# Changing an antibody interface against a putative dehydratase

The target is a bacterial putative pterin-4-alpha-carbinolamine dehydratase.

Target sequence: MPETLNPQQFNDLDNWDVDEKGQKISRSFKFKDFKEAWAFMSKCADYAEKMDHHPEWSNVYNKVEVTLTTHDAGGLTQKDLHLAQAMNSFSG

Starting antibody Fv, with heavy (HC) and light (LC) chains each numbered sequentially: VH: EVQLVESGGGLVQPGGSLRLSCAASGFSVKRYAIHWVRQAPGKGLEWVASILDDVGVDYYADSVKGRFTISADTSKNTAYLQMNSLRAEDTAVYYCARPKTLTPFRGGFAYWGQGTLVTVSS VL: DIQMTQSPSSLSASVGDRVTITCRASQSIGNHLAWYQQKPGKAPKLLIYSASTLQSGVPSRFSGSRSGTDFTLTISSLQPEDFATYYCQQSTILGLTFGEGTKVEIK

Backbone model:
């Protein structure tokens, strides 16, 4: 089981919000259209499967809402940090 | 004090196998990524493979996919590079390295071992 | 796939000269670039990370900068111990790429 991380260890992660309890991180992504949002989600899905770590997320048209947490750890881990940074990379 | 020590290099024939070791001290190989970087004689640096045990991922350069396997043994605090189906172009000094921070894609490799020479020749 | 074009491949300069080495990324990598110094028979040594942040213990004559996808390593006043080969390195989710290196020779 990965070691939990405290909120300060996410300070270098751009554009993600850490919740009040330090147990979840979230970000909203916005794209030109649905096709671009879906391409982003497809890249993220492939990477999440490689990591065996999956987001809580939703999509409405060009907007993707993402929340990351490690349920088994009861908080944030390096899996959340790594997946969040990967999503930033795919969005840009 | 963070240290990395490579071992296991040597002379091997094409098609042969070697296993390199990267013994770490001063940090856990479970927590920090371990990278293998090689340098052929007179040439530049080439990334080979990476592992981050806590995240459960590993990565390979296209030139070694299917032939090399990176792994970690956290009880021994050691990373390994199993090299199979070796070719002449795999001849290089192999370094293991650790990044400065836990945050992916930030910082450089702050810690390097001394390197171990692999020579693939008939 | 991100290419790192490093220039020049080699240069000669006198002690005290200002030396500039460049790397160009084929696409945006943000500040995810590091610079290394390597002397013959030794492992690379980290000089600069995050494009412009000086690694602890590295002399202040070394500096890094970024303009878009162009990255520069500057040695403000070349010293005899700076004779070495320099590499840039980017890292992304898909892998890592080093520049081909710049050999700096002291006249």
């Amino acid at each position: 089981m990965p070691e939990t991380l405290n909120p300060q260890q996410f300070n270098d992660l751009d554009n993600w919000d850490v919740d009040e309890k330090g147990q979840k991180i979230s970000r909203s992504f916005k794209f030109k259209d649905f096709k671009e949002a879906w391409a982003f989600m497809s890249k993220c899905a492939d990477y999440a499967e490689k990591m065996d770590h999956h987001p809580e997320w939703s999509n409405v048209y060009n907007k993707v809402e993402v929340t990351l947490t490690t349920h088994d750890a009861g908080g944030l881990t390096q899996k959340d940090l790594h997946l969040a940074q990967a999503m930033n990379s795919f969005s840009g | 004090e963070v240290q990395l020590v490579e071992s296991g290099g040597g002379l091997v024939q094409p098609g042969g196998s070697l296993r390199l070791s990267c013994a770490a001290s001063g940090f856990s190989v479970k927590r920090y990524a371990i990278h293998w970087v090689r340098q052929a004689p007179g040439k530049g640096l080439e990334w080979v493979a990476s592992i981050l045990d806590d995240v459960g991922v590993d990565y390979y350069a296209d030139s070694v996919k299917g032939r090399f396997t990176i792994s970690a043994d956290t009880s021994k605090n050691t990373a390994y590079l199993q090299m199979n189906s070796l070719r002449a172009e795999d001849t290089a000094v192999y370094y293991c390295a650790r990044p400065k921070t836990l945050t992916p894609f930030r910082g450089g490799f702050a810690y390097w071992g001394q390197g171990t020479l692999v020579t693939v020749s008939s | 796939d991100i290419q790192m074009t490093q220039s020049p491949s080699s240069l000669s300069a006198s002690v005290g000269d200002r030396v500039t080495i460049t790397c160009r990324a084929s696409q945006s990598i943000g500040n995810h670039l590091a610079w290394y110094q390597q002397k013959p028979g030794k492992a690379p040594k980290l000089l600069i990370y995050s494009a412009s942040t000086l690694q602890s213990g590295v002399p202040s004559r070394f500096s890094g900068s970024r303009s878009g996808t162009d990255f520069t390593l500057t040695i403000s006043s070349l010293q005899p111990e700076d004779f070495a080969t320099y590499y840039c390195q980017q890292s992304t989710i898909l892998g890592l790429t080093f520049g081909e290196g710049t050999k700096v020779e002291i006249k």

All structures and outcomes here are computed predictions, untested by experiment.

## Candidate 1: HC R31N and LC I93L

HC Arg31 forms a salt bridge with target Glu3 and a backbone hydrogen bond to Gln78, while LC Ile93 rests against target Tyr47, Ala86, Ser89 and Phe90. The candidate ranks far worse than the starting design. No reliable pose emerges, so contacts cannot explain why.

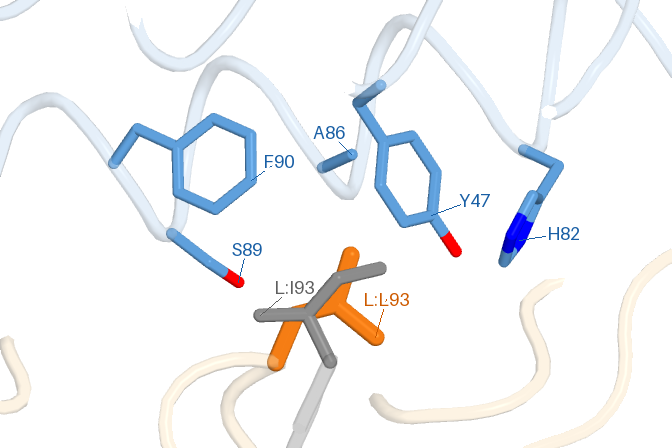
LC I93L beside target Tyr47, Ala86 and Phe90, with the old side chain gray, the new orange and target residues blue. Only one of the repeated predictions is pictured each time, with dashes for its possible hydrogen bonds; a bond that most other predictions lack is treated as absent in the text.

## Candidate 2: HC T103Y and P104I

HC Thr103 only grazes the target, while HC Pro104 lies against target Leu81, His82 and Gln85. The modelled interaction gets stronger, making this the running best.

HC Tyr103 hydrogen-bonds to the target backbone at Gln9 and Leu13 and packs against Asp12, Leu13, Leu81 and Gln85. HC Ile104 retains the target His82 contact and a backbone bond to Gln85. Tyrosine plausibly fills unused space and anchors its hydroxyl, though either change could contribute.

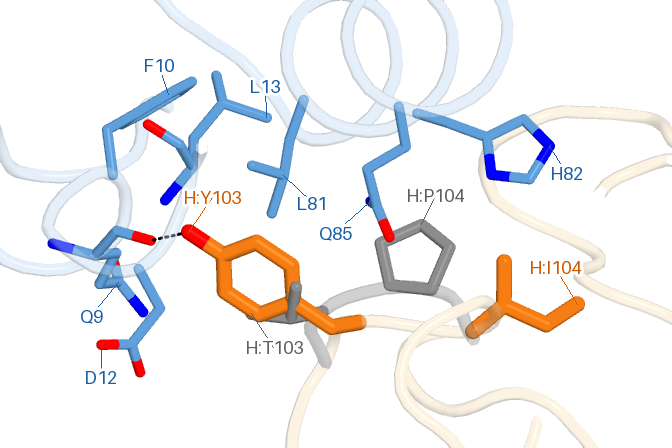
HC T103Y and P104I with target Gln9, Leu13, His82 and Gln85.

## Candidate 3: HC D58T, HC Y59N and LC L94Y

The backbone of HC Asp58 bonds to target Lys50, HC Tyr59 hydrogen-bonds to target Tyr47 and His82, and LC Leu94 has no stable contact. The candidate ranks better, and all three changes carry forward.

HC Thr58 keeps the backbone bond, HC Asn59 hydrogen-bonds to target Lys50, and LC Tyr94 meets target Tyr47 and Phe90. This new aromatic packing may outweigh the lost hydrogen bonds.

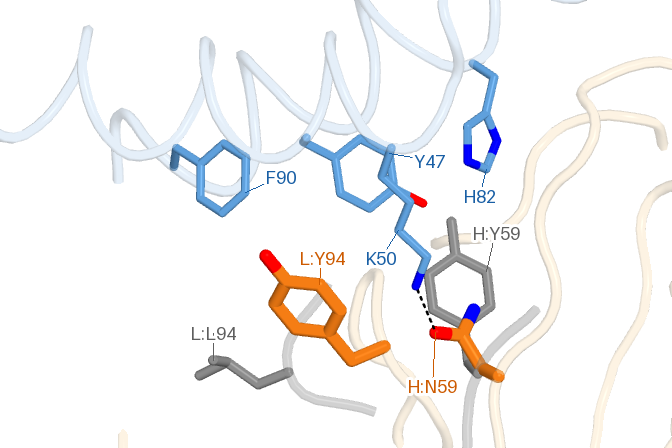
HC Y59N and LC L94Y with target Tyr47, Lys50, His82 and Phe90.

## Candidate 4: HC D54S, L102P and R106K

HC Asp54 touches target Pro2, and HC Leu102 touches target Leu5 and Leu81. HC Arg106 contacts target Asp12 and forms a salt bridge with Asp14. The modelled interaction gets much weaker.

HC Ser54 bonds to target Gln78 instead, HC Pro102 hardly reaches the target, and HC Lys106 lacks the salt bridge. HC Tyr103 and Ile104 also lose hydrogen bonding, so proline may distort their loop.

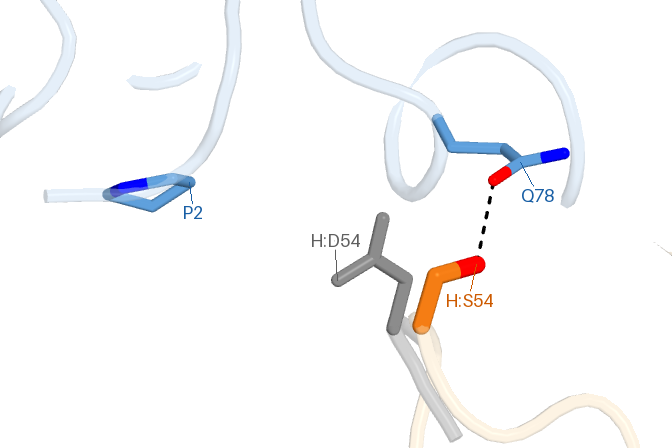
HC D54S with target Pro2 and Gln78.

## Candidate 5: HC F105N and LC Y94I

HC Phe105 sits against target Gln85 and Ser89, and LC Tyr94 against target Tyr47 and Phe90. This pair ranks worse than the running best. HC Asn105 merely brushes target Gln85, and LC Ile94 finds no lasting partner. Leaving the target's aromatic patch is a likely cost.

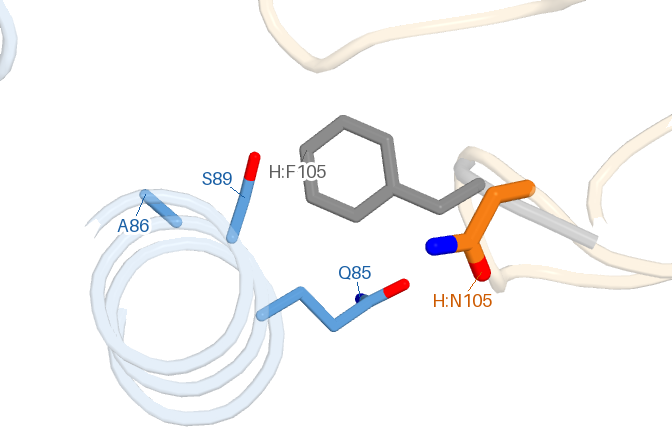
HC F105N with target Gln85, Ala86 and Ser89.

## Candidate 6: HC D54F

HC Asp54, which touches target Pro2, changes alone. The modelled interaction gets weaker. HC Phe54 packs against target Gln78 and His82, but HC Val55 loses target Gln78 and LC Tyr94 loses target Tyr47. The bulky ring seems to gain its contacts by displacing others.

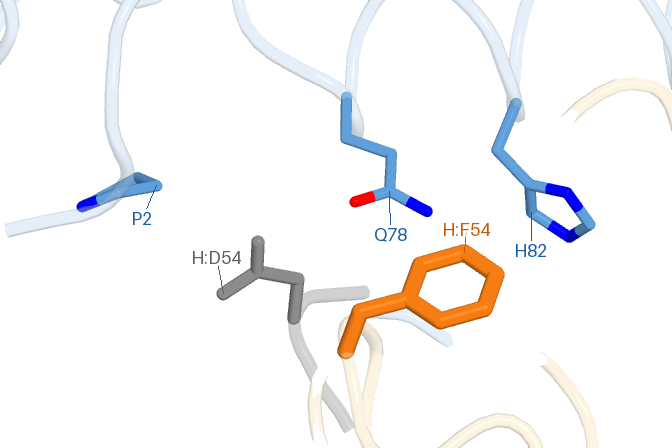
HC D54F with target Pro2, Gln78 and His82.

## Candidate 7: HC L52I, D54Y and L102Q

HC Leu52 contacts target Gln78 and His82, HC Asp54 target Pro2, and HC Leu102 target Leu5 and Leu81. Together the changes rank far worse.

HC Ile52 only skims target His82, while HC Tyr54 and Gln102 both turn to target Gln78. Giving up the nonpolar contacts with target Pro2, Leu5 and Leu81 probably hurts.

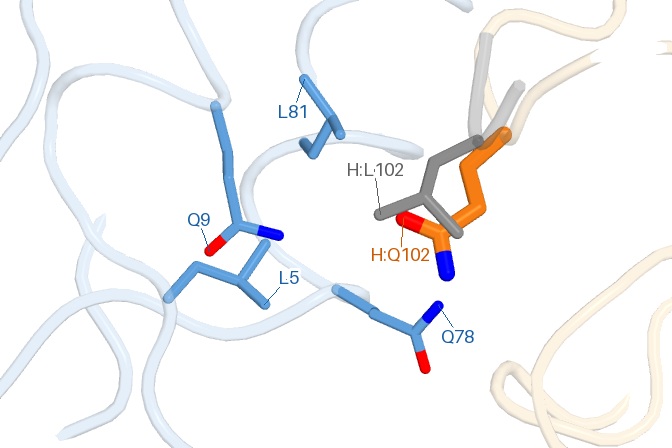
HC L102Q with target Leu5, Gln78 and Leu81.

## Candidate 8: HC R31S, HC L102I and LC I93V

HC Arg31 pairs with target Glu3, HC Leu102 touches target Leu5 and Leu81, and LC Ile93 meets target Tyr47, Ala86 and Phe90. The result is a weaker modelled interaction.

HC Ser31 loses target Glu3, HC Ile102 loses target Leu5, and both LC Val93 and Tyr94 lose target Tyr47. Smaller or differently branched side chains may leave gaps.

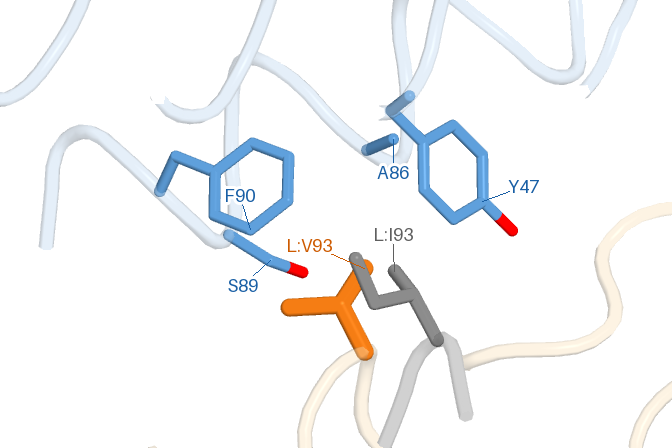
LC I93V with target Tyr47, Ala86, Ser89 and Phe90.

## Candidate 9: HC R31S, Y103L and I104P

HC Arg31 reaches target Glu3, HC Tyr103 bonds to the target backbone, and HC Ile104 contacts target His82 and Gln85. Against the running best, this ranks far worse.

HC Ser31 again misses target Glu3, and HC Pro104 lacks the backbone bond to target Gln85. HC Leu103 keeps much of the packing but has no hydroxyl for the target backbone, probably an important loss.

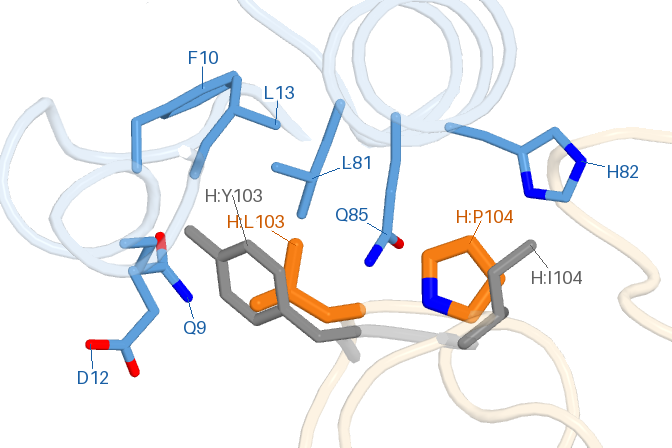
HC Y103L and I104P with target Gln9, Leu13, His82 and Gln85.

## Candidate 10: HC F105Y and LC Y94L

HC Phe105 contacts target Gln85 and Ser89, while LC Tyr94 covers target Tyr47 and Phe90. The modelled interaction weakens. HC Tyr105 still meets target Gln85, but LC Leu94 makes no steady contact, suggesting again that an aliphatic side chain there misses the aromatic patch.

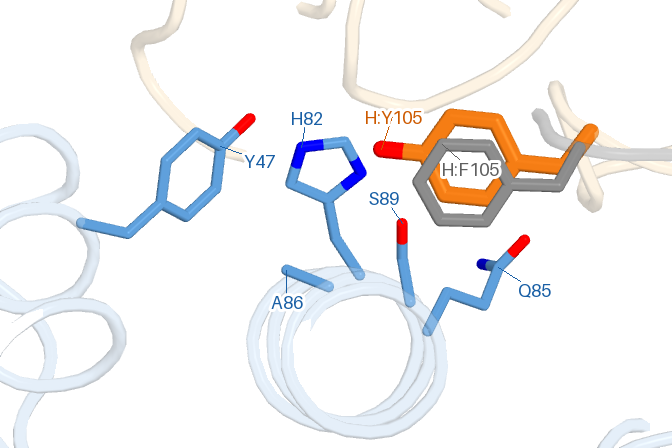
HC F105Y with target Gln85, Ala86 and Ser89.

## Candidate 11: HC V57T, HC Y103N and LC Y94L

HC Val57 lightly brushes the target around Met51, HC Tyr103 bonds to the backbone of target Gln9 and Leu13, and LC Tyr94 covers the aromatic patch. The candidate ranks far worse and yields no dependable pose. Removing both rings is a plausible cause, but there are no contacts to check.

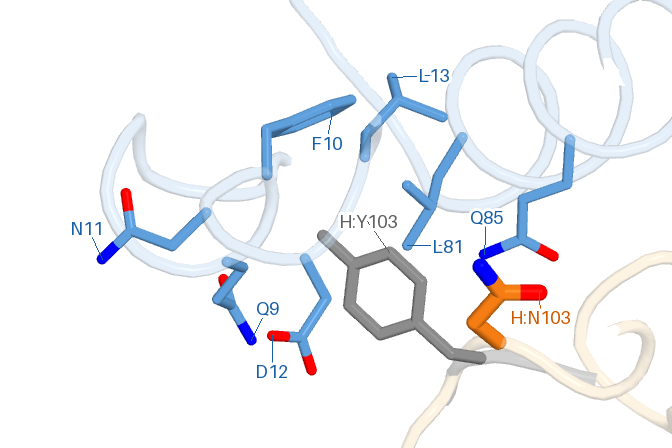
HC Y103N with target Gln9, Asp12, Leu13 and Leu81.

## Candidate 12: HC R31L

HC Arg31 holds its salt bridge with target Glu3 and its backbone bond to Gln78. With leucine, the modelled interaction gets stronger, giving a new running best.

HC Leu31 packs against target Glu3 and keeps the backbone bond. The salt bridge therefore appears dispensable, perhaps because pairing charges requires shedding water, while leucine can simply lie along glutamate's carbons.

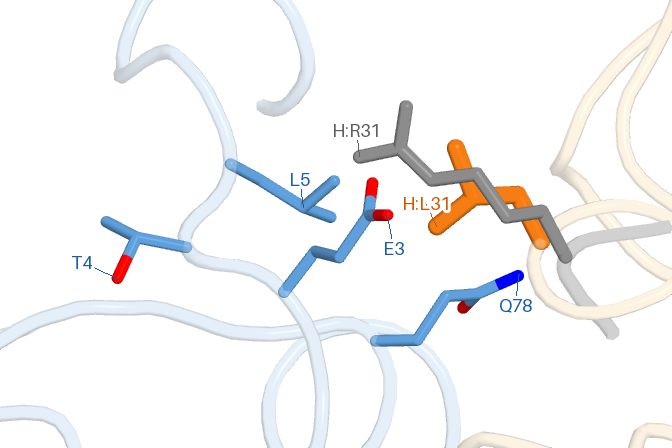
HC R31L with target Glu3, Leu5 and Gln78.

## Candidate 13: HC V55T, HC I104P and LC Y94F

HC Val55 nestles among target Met51, Gln78 and His82, HC Ile104 contacts target His82 and Gln85, and LC Tyr94 touches target Tyr47. This combination ranks far worse. Without a trustworthy pose the cause stays open, though threonine's hydroxyl may suit valine's site poorly.

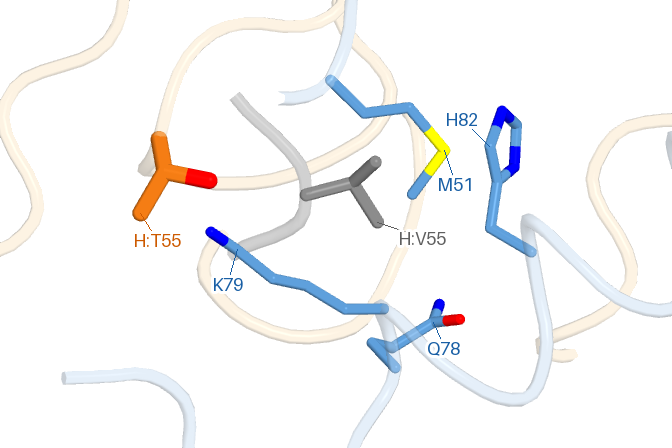
HC V55T, laid onto the earlier design's pose, with target Met51, Gln78 and His82.

## Candidate 14: HC F105L, R106G and G107I

HC Phe105 touches target Ser89, HC Arg106 contacts target Asp12, and HC Gly107 has no stable partner. The candidate ranks better and becomes the running best.

HC Leu105 only grazes the target, and HC Gly106 and Ile107 make no steady contact, although HC Leu102 gains target Gln9. Direct contacts explain little here; the loop may adopt a more favorable shape.

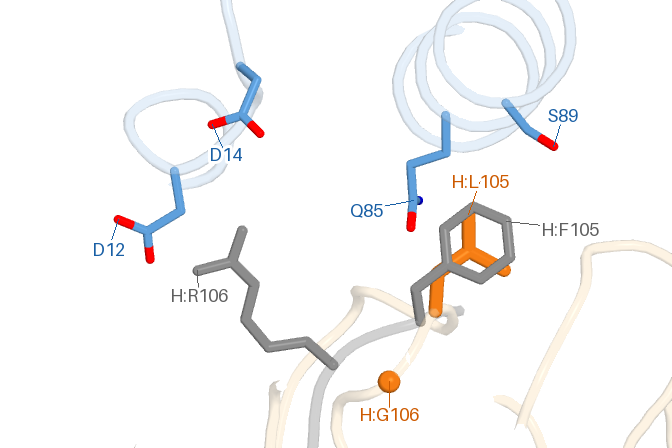
HC F105L and R106G with target Asp12, Asp14, Gln85 and Ser89.

## Candidate 15: HC L102W, HC L105I and LC Y94F

HC Leu102 packs against target Leu5 and Gln9, HC Leu105 skims target Gln85 and Ser89, and LC Tyr94 covers the aromatic patch. The modelled interaction becomes much weaker.

HC Trp102 and Ile105 add packing, and LC Phe94 keeps the patch. However, HC Lys30 loses its bond to target Met1, and HC Leu52 loses target Gln78 and His82. Tryptophan may wedge the surfaces apart.

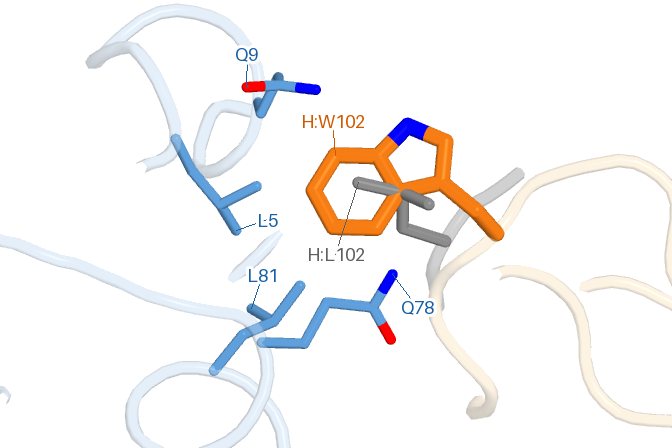
HC L102W with target Leu5, Gln9, Gln78 and Leu81.

## Candidate 16: HC L31H, D54H and L105Q

HC Leu31 lies against target Glu3, HC Asp54 touches target Pro2 and bonds to the Glu3 backbone, and HC Leu105 skims target Gln85 and Ser89. These changes rank far worse.

HC His31 hydrogen-bonds to target Glu3, both histidines press on target Gln78, and HC Gln105 stays peripheral. Losing the contacts with target Met1 and Pro2 may loosen the hold on the N-terminus.

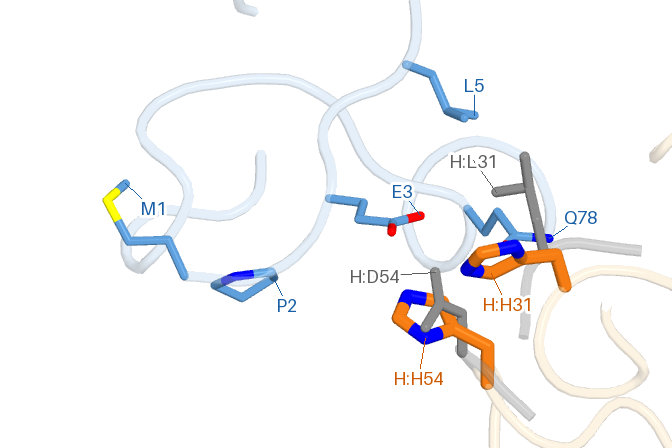
HC D54H and L31H with target Met1, Pro2, Glu3 and Gln78.

## Candidate 17: HC L52I

HC Leu52 rests on target Gln78 and His82. The candidate ranks about the same, so the running best stays. HC Ile52 only brushes those residues, and HC Leu102 and Ile104 lose contacts too. The contacts do not explain why this costs so little.

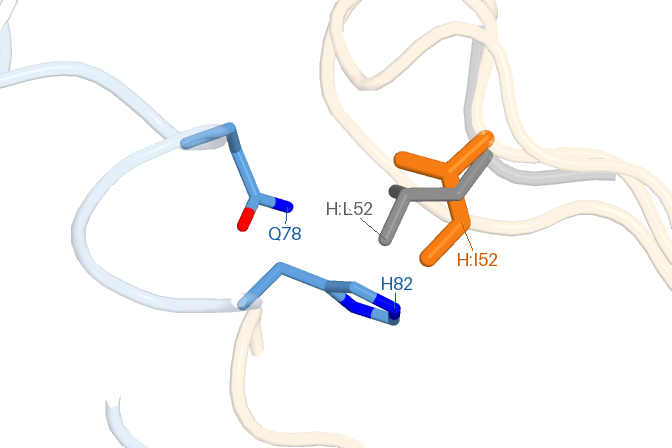
HC L52I with target Gln78 and His82.

## The resulting design

Candidate 14 is the overall best, ranking far better than the start, with a confidently predicted interface. It carries HC R31L, D58T, Y59N, T103Y, P104I, F105L, R106G and G107I, plus LC L94Y.

Final sequences: VH: EVQLVESGGGLVQPGGSLRLSCAASGFSVKLYAIHWVRQAPGKGLEWVASILDDVGVTNYADSVKGRFTISADTSKNTAYLQMNSLRAEDTAVYYCARPKTLYILGIGFAYWGQGTLVTVSS VL: DIQMTQSPSSLSASVGDRVTITCRASQSIGNHLAWYQQKPGKAPKLLIYSASTLQSGVPSRFSGSRSGTDFTLTISSLQPEDFATYYCQQSTIYGLTFGEGTKVEIK

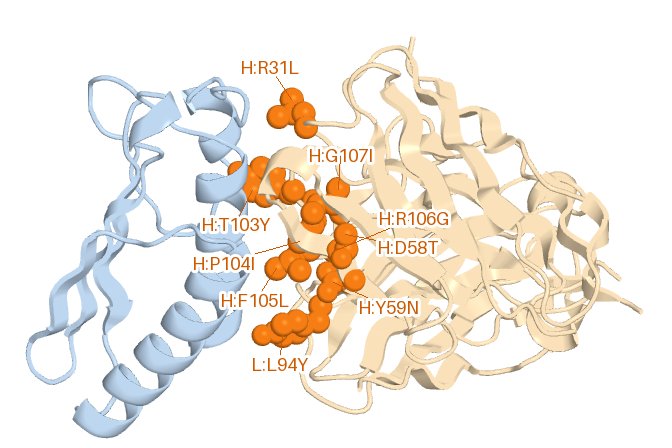
The whole final complex, with the target pale blue, the binder pale orange and side chains that differ from the start as orange spheres.

## What this target wants

The predictions favor tyrosine at HC 103, bonding to the target backbone, and at LC 94, joining LC Ile93 against target Tyr47 and Phe90. They favor medium-sized nonpolar side chains elsewhere: HC Leu31 on target Glu3, HC Leu102 on target Leu5 and Gln9, and HC Leu52, Val55 and Ile104 around target His82. Isoleucine is tolerated at HC 52. Small, polar HC Asp54 joins HC Lys30 in holding the target's N-terminus, while HC 105 to 107 need little direct contact.

The predictions disfavor rings at HC 54, replacing HC Leu102 or Tyr103, proline at HC 104, and aliphatic residues at LC 94. Only HC R31L, D54F and L52I are tested alone, so the other preferences are inferred from combined changes and modelled contacts.